# Interface requirements for a nanobody against a Chloroflexota virulence factor domain

The target is a virulence factor domain-containing protein from Chloroflexota.

Target sequence: MTVGIEPEVNQETMARYQILYWEHIPIGVKATDVNGTVRENLPARFQEAVERASMRAGQTSAAAYTSMFKWGPEHEREGSAREVASAVVRELDETWNEEEALALYERGELDF

Starting nanobody (VHH) sequence: EVKLVESGGGLVQPGGSLRLSCAASGFTSDIWVMGWYRQTPGKQRDLVASILAGVPTGYGDSVKGRFTISRDNTKNTVYLQMNSLKPEDTAVYYCARVEVTLDGIYDYWGQGTQVTVSS

The two are predicted to dock like this:
Amino acid sequence: MTVGIEPEVNQETMARYQILYWEHIPIGVKATDVNGTVRENLPARFQEAVERASMRAGQTSAAAYTSMFKWGPEHEREGSAREVASAVVRELDETWNEEEALALYERGELDF
Amino acid sequence: EVKLVESGGGLVQPGGSLRLSCAASGFTSDIWVMGWYRQTPGKQRDLVASILAGVPTGYGDSVKGRFTISRDNTKNTVYLQMNSLKPEDTAVYYCARVEVTLDGIYDYWGQGTQVTVSS
Repeated sequence: MTVGIEPEVNQETMARYQILYWEHIPIGVKATDVNGTVRENLPARFQEAVERASMRAGQTSAAAYTSMFKWGPEHEREGSAREVASAVVRELDETWNEEEALALYERGELDF
Repeated sequence: EVKLVESGGGLVQPGGSLRLSCAASGFTSDIWVMGWYRQTPGKQRDLVASILAGVPTGYGDSVKGRFTISRDNTKNTVYLQMNSLKPEDTAVYYCARVEVTLDGIYDYWGQGTQVTVSS
């Protein structure tokens, strides 16, 4: 006996998202639904990882540095753009390991 | 709202020194490249020095060993220490910032500060 309740599961609750990377390091999430686009940066520890990786390179030009920013493949996930961006950021923050990501990247095996 | 403000230019004798400052305000990204460029009338802007995340990334050939780019610990100000200045260093010096954001990569320029090296 459910009265006046319609399922919220339809195309309007789906969002498409991409993760922005610098080499092996995720730095932010862009998610889009029917209402617009939400952008969310990863926590500061990820930007700090980019800084350390750039220092290892030593003499990377500004042009070379900026060329390393790449959008990963588009994914689709249930939820609003805001909900999806936040969830993806949390999951990356909880599970991402720099050594593992670097190893995959250097072998050409990092899945965006 | 975002702004780059250069200071520290002026008139100096050959062999002298100046320190330029570029104060960045209103920027929200922690991912950026900043640098100094210089321009004489009728010429394109030339790279003088650039800095990424506290690591100098390049110097123009004519300034290597004489100029040093750095930033303060707060990361809001970038400096150019110019030593052993020559008349050929006379130019307008511009601060520039490349900011990497989730909606694009953007270039920003200050309004410039004049450096004149003359007897």

The site on the target comprises a helical stretch from Gln47 to Met55, a loop from Gln59 to Ser61, further helical residues Ala62, Tyr65 and Thr66, and strands bearing Leu20, Arg39, Phe69 and Trp71. All structures and outcomes described here are computed predictions, not experimental measurements. Numbering is sequential along each chain and follows no antibody scheme. Mutations are always in the binder, and each trial modifies the best variant so far, called the working design.

## 1. Positions 50 and 55

The first trial changes Ser50 to Asp and Val55 to Gly in CDR2. Their original contacts are unknown because the starting design cannot be placed reliably on the target. With these mutations, the binder is predicted to bind better, and it becomes the working design.

A defined complex emerges, with Asp50 against target Ala62 and Gly55 making no consistent contact. Glycine may help by letting the loop turn, although either mutation could be responsible.

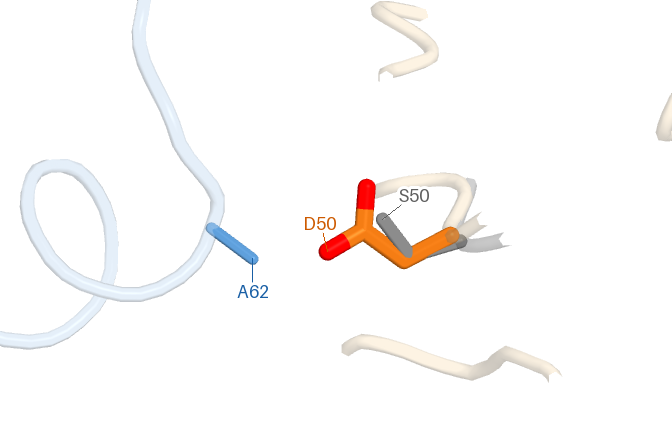
Ser50 to Asp near target Ala62, with the old side chain in gray, the new one in orange and the target in blue. Here and below, any dashes link polar atoms that lie close in one sampled model; the description keeps to bonds found in a majority of the models.

## 2. Positions 31 and 52

Ile31 to Glu alters a CDR1 residue lying against target Ile27, Gln47 and Phe69, while Leu52 to Pro alters a CDR2 contact with target Tyr65. Given these mutations, the variant is expected to fall far short of the working design.

No reliable complex is modelled. A charge beside nonpolar residues and a proline constraining CDR2 are both plausible causes.

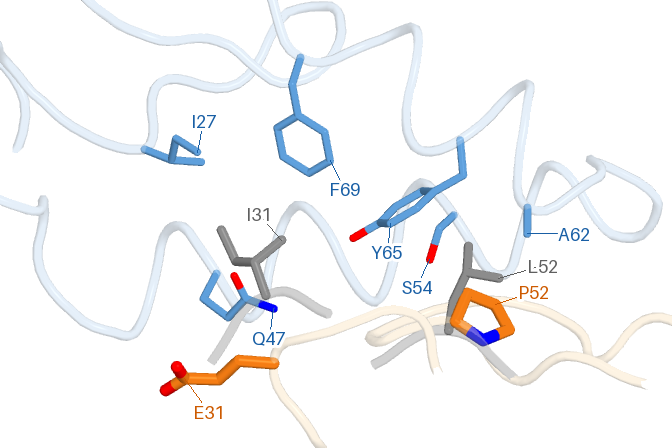
Ile31 to Glu and Leu52 to Pro, overlaid on the earlier pose near target Ile27, Gln47, Tyr65 and Phe69.

## 3. Positions 55 and 105

Gly55 to Tyr is paired with Ile105 to Leu in CDR3. The glycine has no regular partner, and the isoleucine only grazes target Thr66 and Phe69. If the binder takes on both, its predicted engagement is severely impaired.

Its placement becomes uncertain, which such sparse original contacts do not explain.

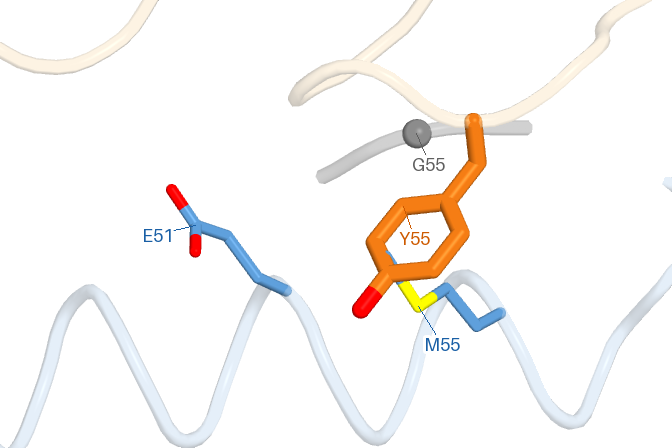
Gly55 to Tyr, overlaid on the earlier pose near target Glu51 and Met55.

## 4. Positions 30 and 55

Asp30 to Asn changes a CDR1 residue whose backbone hydrogen-bonds to target Gln47, and Gly55 to Met adds a side chain at an unengaged position. As modelled, the binder ends up binding about as well as before, and neither mutation is kept.

Asn30 brushes target Gln47 and Glu51, and the new methionine meets the target's Met55. Binder Ala53 gains contact with target Glu51, while binder Pro56 loses target Met55, so gains and losses may cancel.

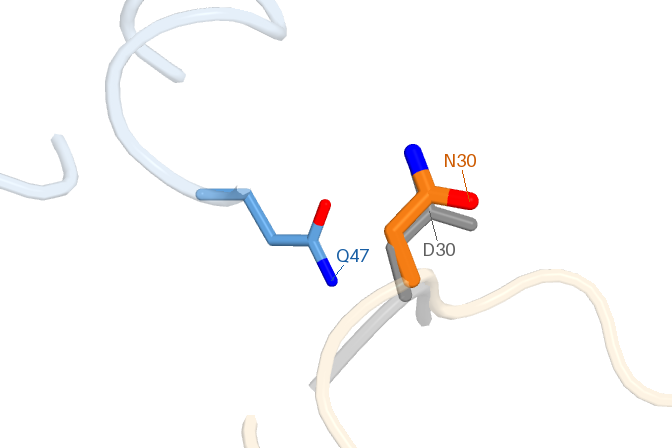
Asp30 to Asn beside target Gln47.

## 5. Positions 54 and 100

This trial combines Gly54 to Thr in CDR2 with Val100 to Lys in CDR3. The glycine lightly touches target Glu51 and Met55, and the valine rests on target Phe69. The variant is expected to bind far less well than the working design.

It has no dependable pose. A charged lysine probably suits the aromatic contact poorly, though threonine may also strain CDR2.

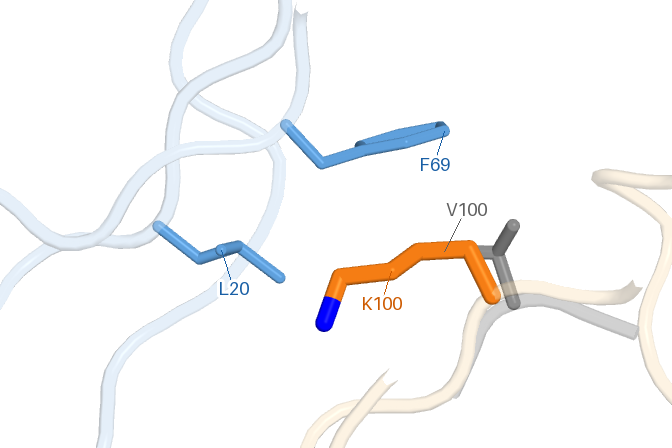
Val100 to Lys near target Leu20 and Phe69.

## 6. Positions 52 and 100

Leu52 to Val shortens the side chain on target Tyr65, and Val100 to Leu lengthens the one on target Phe69. If the binder adopts this pair, engagement is predicted to be impaired.

The complex is again poorly defined. Since both positions remain hydrophobic, size and shape appear to matter at one or both.

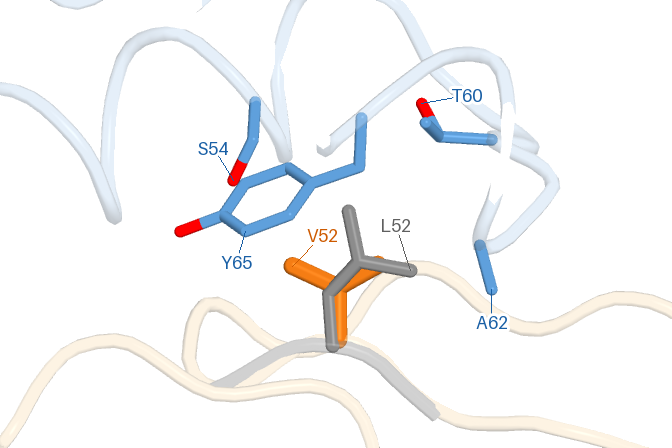
Leu52 to Val near target Ser54, Thr60, Ala62 and Tyr65.

## 7. Positions 54 and 56

Gly54 to Leu and Pro56 to Ala both lie in CDR2, where the glycine skims target Glu51 and Met55 and the proline lies against target Ser54 and Met55. The binder ends up with far better predicted binding, and both mutations enter the working design.

Leu54 lies along target Gln47, Glu48 and Glu51, while Ala56 retains the contact with target Met55. The backbones of binder Ala53 and Leu54 now hydrogen-bond to Glu51. Leucine plausibly covers the nonpolar stems of these polar side chains, and removing proline may let the loop settle against the helix.

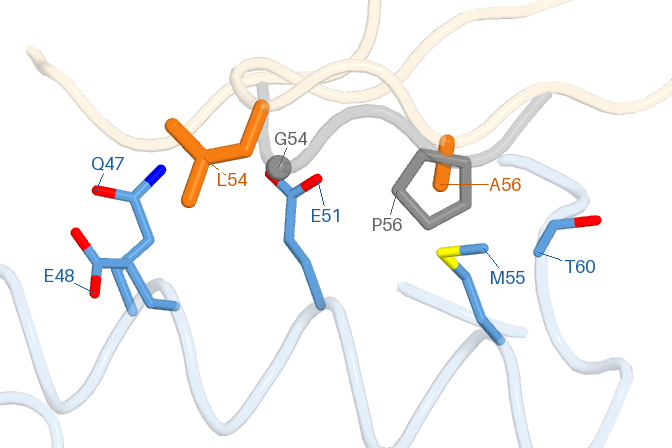
Gly54 to Leu and Pro56 to Ala near target Gln47, Glu48, Glu51 and Met55, with the old binder overlaid on the new pose.

## 8. Positions 54 and 102

Leu54 to Ile alters that helix contact. Leu102 to Phe enlarges a CDR3 residue nestled among target Leu20, Gly28, Arg39, Glu40 and Trp71, its backbone hydrogen-bonded to Arg39. Given both mutations, binding is expected to fall far below that of the working design.

No credible pose remains. The ring may be too bulky for the strand site, or isoleucine's branching near the backbone may disturb CDR2.

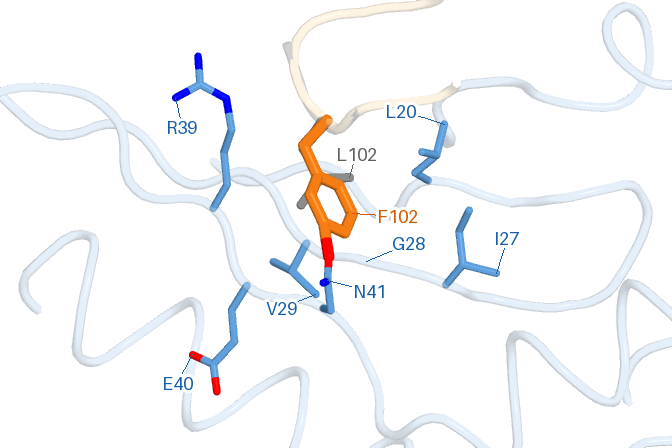
Leu102 to Phe among target Leu20, Gly28, Arg39 and Glu40.

## 9. Positions 98 and 102

Val98 to Pro replaces a CDR3 contact with target Thr66, and Leu102 to Val shortens the side chain on the target's strands. If the binder carries both, its modelled engagement is greatly weakened.

The binder cannot be positioned with confidence. Valine may lack leucine's reach, and proline may distort the base of CDR3.

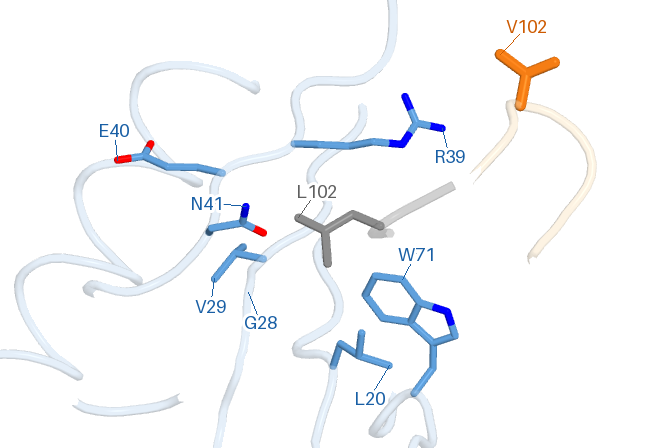
Leu102 to Val, overlaid on the earlier pose near target Leu20, Arg39 and Trp71.

## 10. Positions 54 and 105

Leu54 to Phe changes the residue on target Gln47, Glu48 and Glu51, and Ile105 to Pro changes one now resting on target Phe69. As for this pair, the binder is computed to bind far worse.

Phe54 sits against target Glu51, Met55 and Tyr65, and Pro105 has no stable contact. Despite added packing at target Thr60 and Ala62, binder Asp30 and Ala53 lose their backbone hydrogen bonds and binder Leu52 leaves Glu51. This suggests a shifted interface, possibly because proline reshapes CDR3.

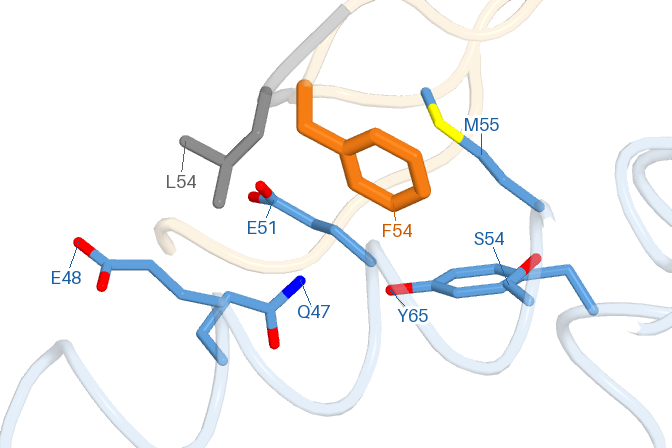
Leu54 to Phe near target Gln47, Glu51, Met55 and Tyr65.

## 11. Positions 53 and 102

Ala53 to Arg affects a residue whose backbone bonds to target Glu51, while Leu102 to Asp affects the strand contact around target Leu20 and Trp71. Given these mutations, the variant is expected to trail the working design by a wide margin.

No convincing complex forms. Even with target Arg39 nearby, burying a carboxylate in place of leucine is probably costly, though the new arginine may contribute.

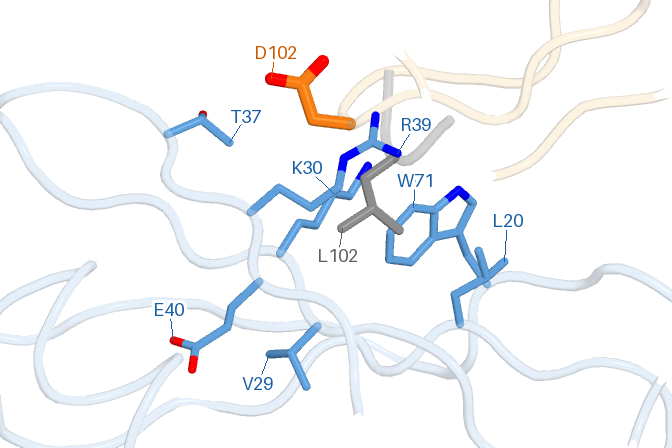
Leu102 to Asp near target Leu20, Lys30, Arg39, Glu40 and Trp71.

## 12. Positions 30 and 105

Asp30 to Lys reverses the charge of a residue bonded through its backbone to target Gln47, and Ile105 to Phe enlarges one touching target Phe69. If the binder takes on both, predicted engagement is preserved. The working design is unchanged.

Both contacts persist. A backbone bond need not depend on side-chain charge, and phenylalanine apparently supplies an adequate nonpolar surface.

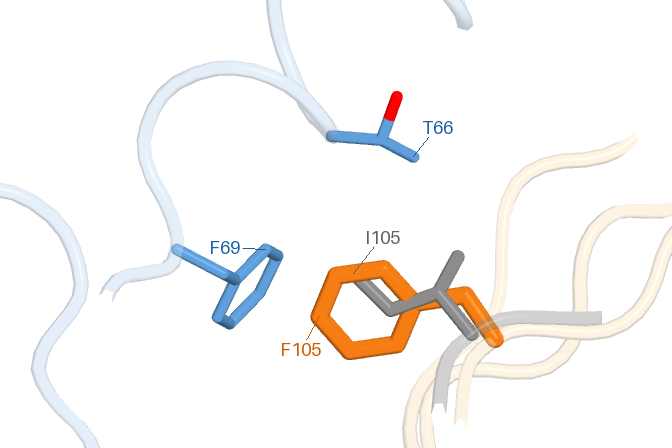
Ile105 to Phe beside target Thr66 and Phe69.

## 13. Positions 57 and 101

Thr57 to Gln in CDR2 and Thr101 to Val in CDR3 replace residues in marginal contact with target Thr60 and Leu20, respectively. The binder ends up with far worse predicted binding.

Gln57 still grazes Thr60, and Val101 has no lasting contact. These small differences do not account for the loss.

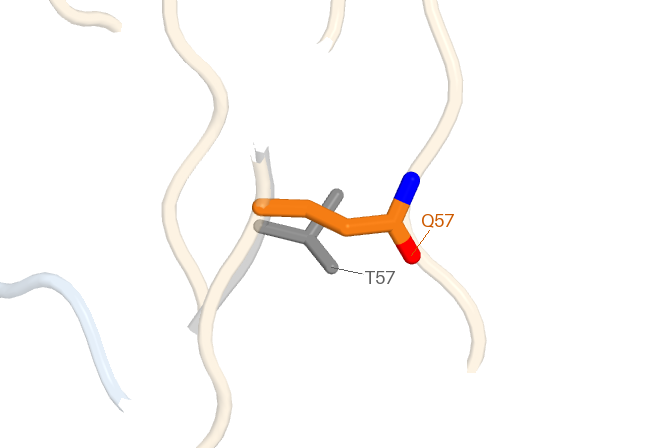
Thr57 to Gln, with no target residue close enough to be drawn.

## 14. Positions 50 and 57

Asp50 to Gln changes a residue that touches target Ser61 and hydrogen-bonds to the backbone of target Ala62. Thr57 to Trp enlarges one that just reaches target Thr60. Given this pair, the variant is expected to surpass the working design in binding, and it takes its place.

Gln50 keeps both interactions, Trp57 lies on target Met55, and binder framework residue Leu47 meets Thr60 and Ser61. Binder Asp30 loses its bond to target Gln47, and binder Val98 leaves target Thr66. The new packing, including a favorable aromatic–methionine pairing, may outweigh these losses.

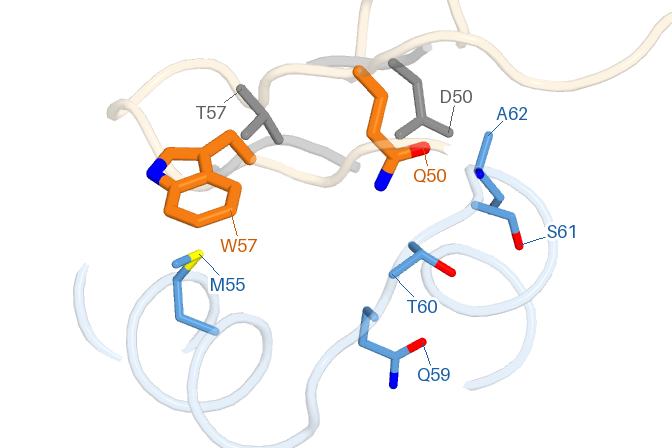
Asp50 to Gln and Thr57 to Trp near target Met55, Thr60, Ser61 and Ala62.

## 15. Positions 54 and 58

Leu54 to Ile, at the contact with target Gln47, Glu48 and Glu51, accompanies Gly58 to Glu, where CDR2 brushes target Gln59 and Thr60. If both are introduced, engagement is predicted to suffer greatly.

Ile54 retains only its packing against Glu51 and loses the backbone bond. Glu58 meets target Ser61, which binder Leu47 and Gln50 no longer touch. New contacts with target Ala62 and Phe69 apparently fail to offset poorer helix coverage or crowding at the target loop.

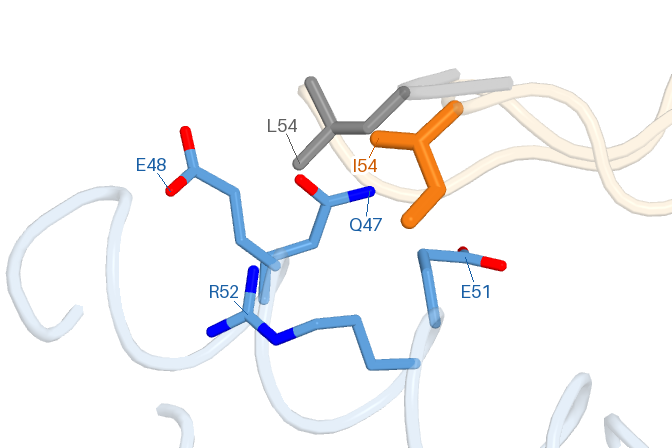
Leu54 to Ile near target Gln47, Glu48, Glu51 and Arg52.

## 16. Positions 33 and 100

Val33 to Pro alters a CDR1 contact with target Ala62 and Tyr65, and Val100 to Pro alters a contact with target Phe69. In the prediction, the binder ends up binding far worse.

Its orientation is unresolved. Proline removes a backbone hydrogen-bond donor and restricts conformation, which could deform either loop.

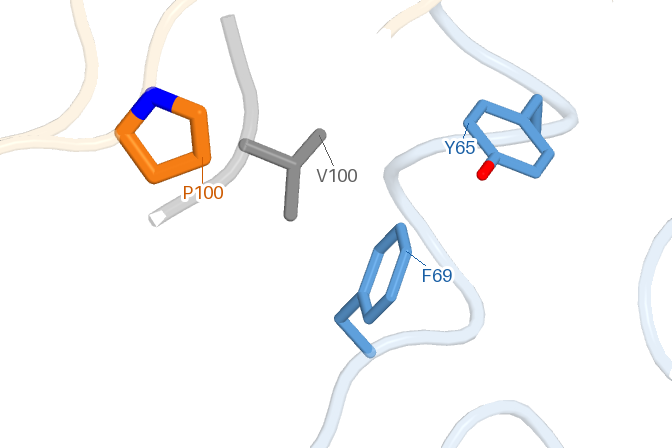
Val100 to Pro, overlaid on the earlier pose near target Tyr65 and Phe69.

## 17. Positions 52 and 100

Leu52 to Pro replaces a side chain on target Glu51 and Tyr65, and Val100 to Ala trims one on target Phe69. Given these mutations, expected binding falls far short of the working design's.

No trustworthy pose results, consistent with reduced coverage of the two aromatic rings or a distorted CDR2.

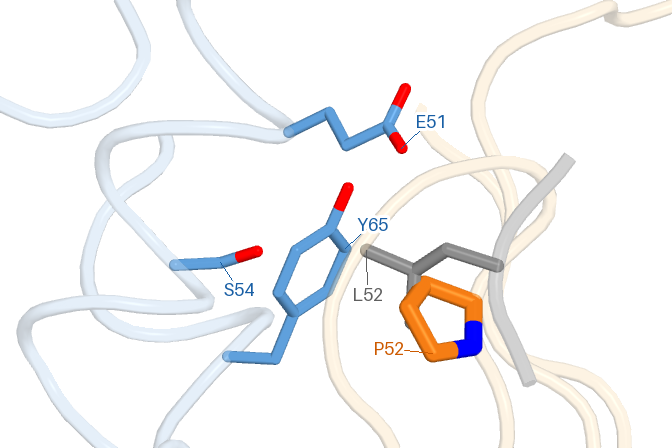
Leu52 to Pro near target Glu51, Ser54 and Tyr65.

## 18. Positions 53 and 103

Ala53 to Asn changes a residue whose backbone bonds to target Glu51. Asp103 to Ala changes a CDR3 residue that lies against target Arg39 and forms a salt bridge with it. If the binder takes on both, engagement is expected to hold steady. Neither is carried forward.

Asn53 keeps the backbone bond, and Ala103 still touches Arg39. Contacts with target Thr60 and Ser61 pass to binder Trp57, while binder Leu52 gains target Met55. The salt bridge seems dispensable, unless these adjustments compensate for it.

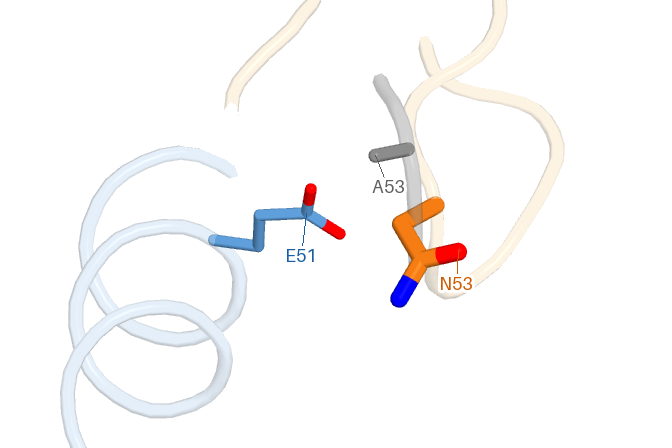
Ala53 to Asn beside target Glu51.

## 19. Positions 50 and 54

Gln50 to Asp restores the acid at the contact with target Ser61 and Ala62, and Leu54 to Phe enlarges the residue on target Gln47, Glu48 and Glu51. The binder ends up with about the same predicted binding, so the working design stands.

Asp50 keeps the bond to Ala62 but not the Ser61 packing. Target Thr60 loses binder Leu47 and gains a bond from the backbone of binder Trp57. Phe54 preserves leucine's interactions and also reaches target Ala44. The ring can therefore fit, which points to Pro105 as the liability in trial 10, although the backgrounds differ.

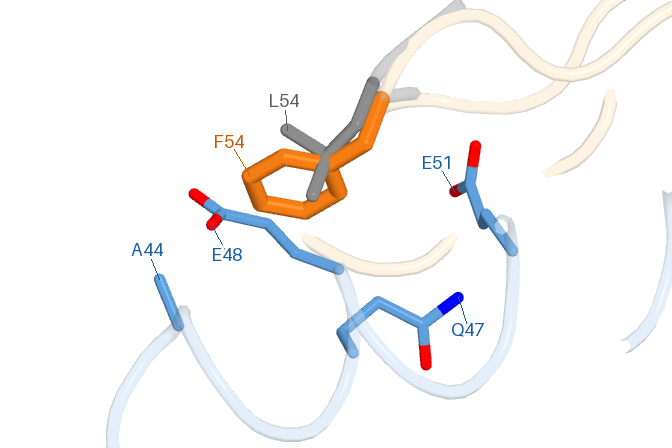
Leu54 to Phe against target Ala44, Gln47, Glu48 and Glu51.

## The resulting design and what the predictions favor

The best design overall comes from trial 14 and is predicted to bind far better than the start, with a confidently modelled interface. It carries Ser50 to Gln, Gly54 to Leu, Val55 to Gly, Pro56 to Ala and Thr57 to Trp.

Final sequence: EVKLVESGGGLVQPGGSLRLSCAASGFTSDIWVMGWYRQTPGKQRDLVAQILALGAWGYGDSVKGRFTISRDNTKNTVYLQMNSLKPEDTAVYYCARVEVTLDGIYDYWGQGTQVTVSS

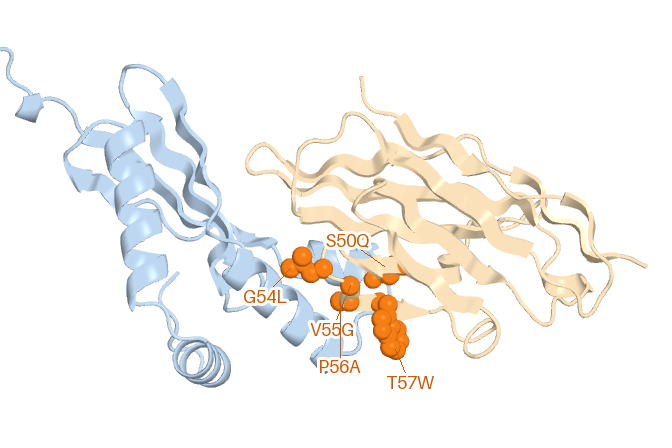
The final complex, with the target in pale blue, the binder in pale orange and side chains that differ from the start as orange spheres.

Because mutations come in pairs, preferences at single positions remain inferences. The predictions favor a CDR2 whose backbone, from positions 53 to 56, hydrogen-bonds to target Glu51. Leucine or phenylalanine at 54 covers the neighboring helix surface, and Ala56 and Trp57 meet target Met55. Glutamine or aspartate at 50 bonds to the backbone of target Ala62.

They also favor closely fitted hydrophobic binder residues: Val33 and Leu52 on target Tyr65, Val100 and either isoleucine or phenylalanine at 105 on target Phe69, Ile31 by target Gln47, and Leu102 on the target's strands. Binder positions 30 and 103 appear more permissive.

The predictions disfavor variants with a charge at binder positions 31, 58, 100 or 102, proline at 33, 52, 98, 100 or 105, threonine or isoleucine at 54, or a resized side chain at 52, 100 or 102.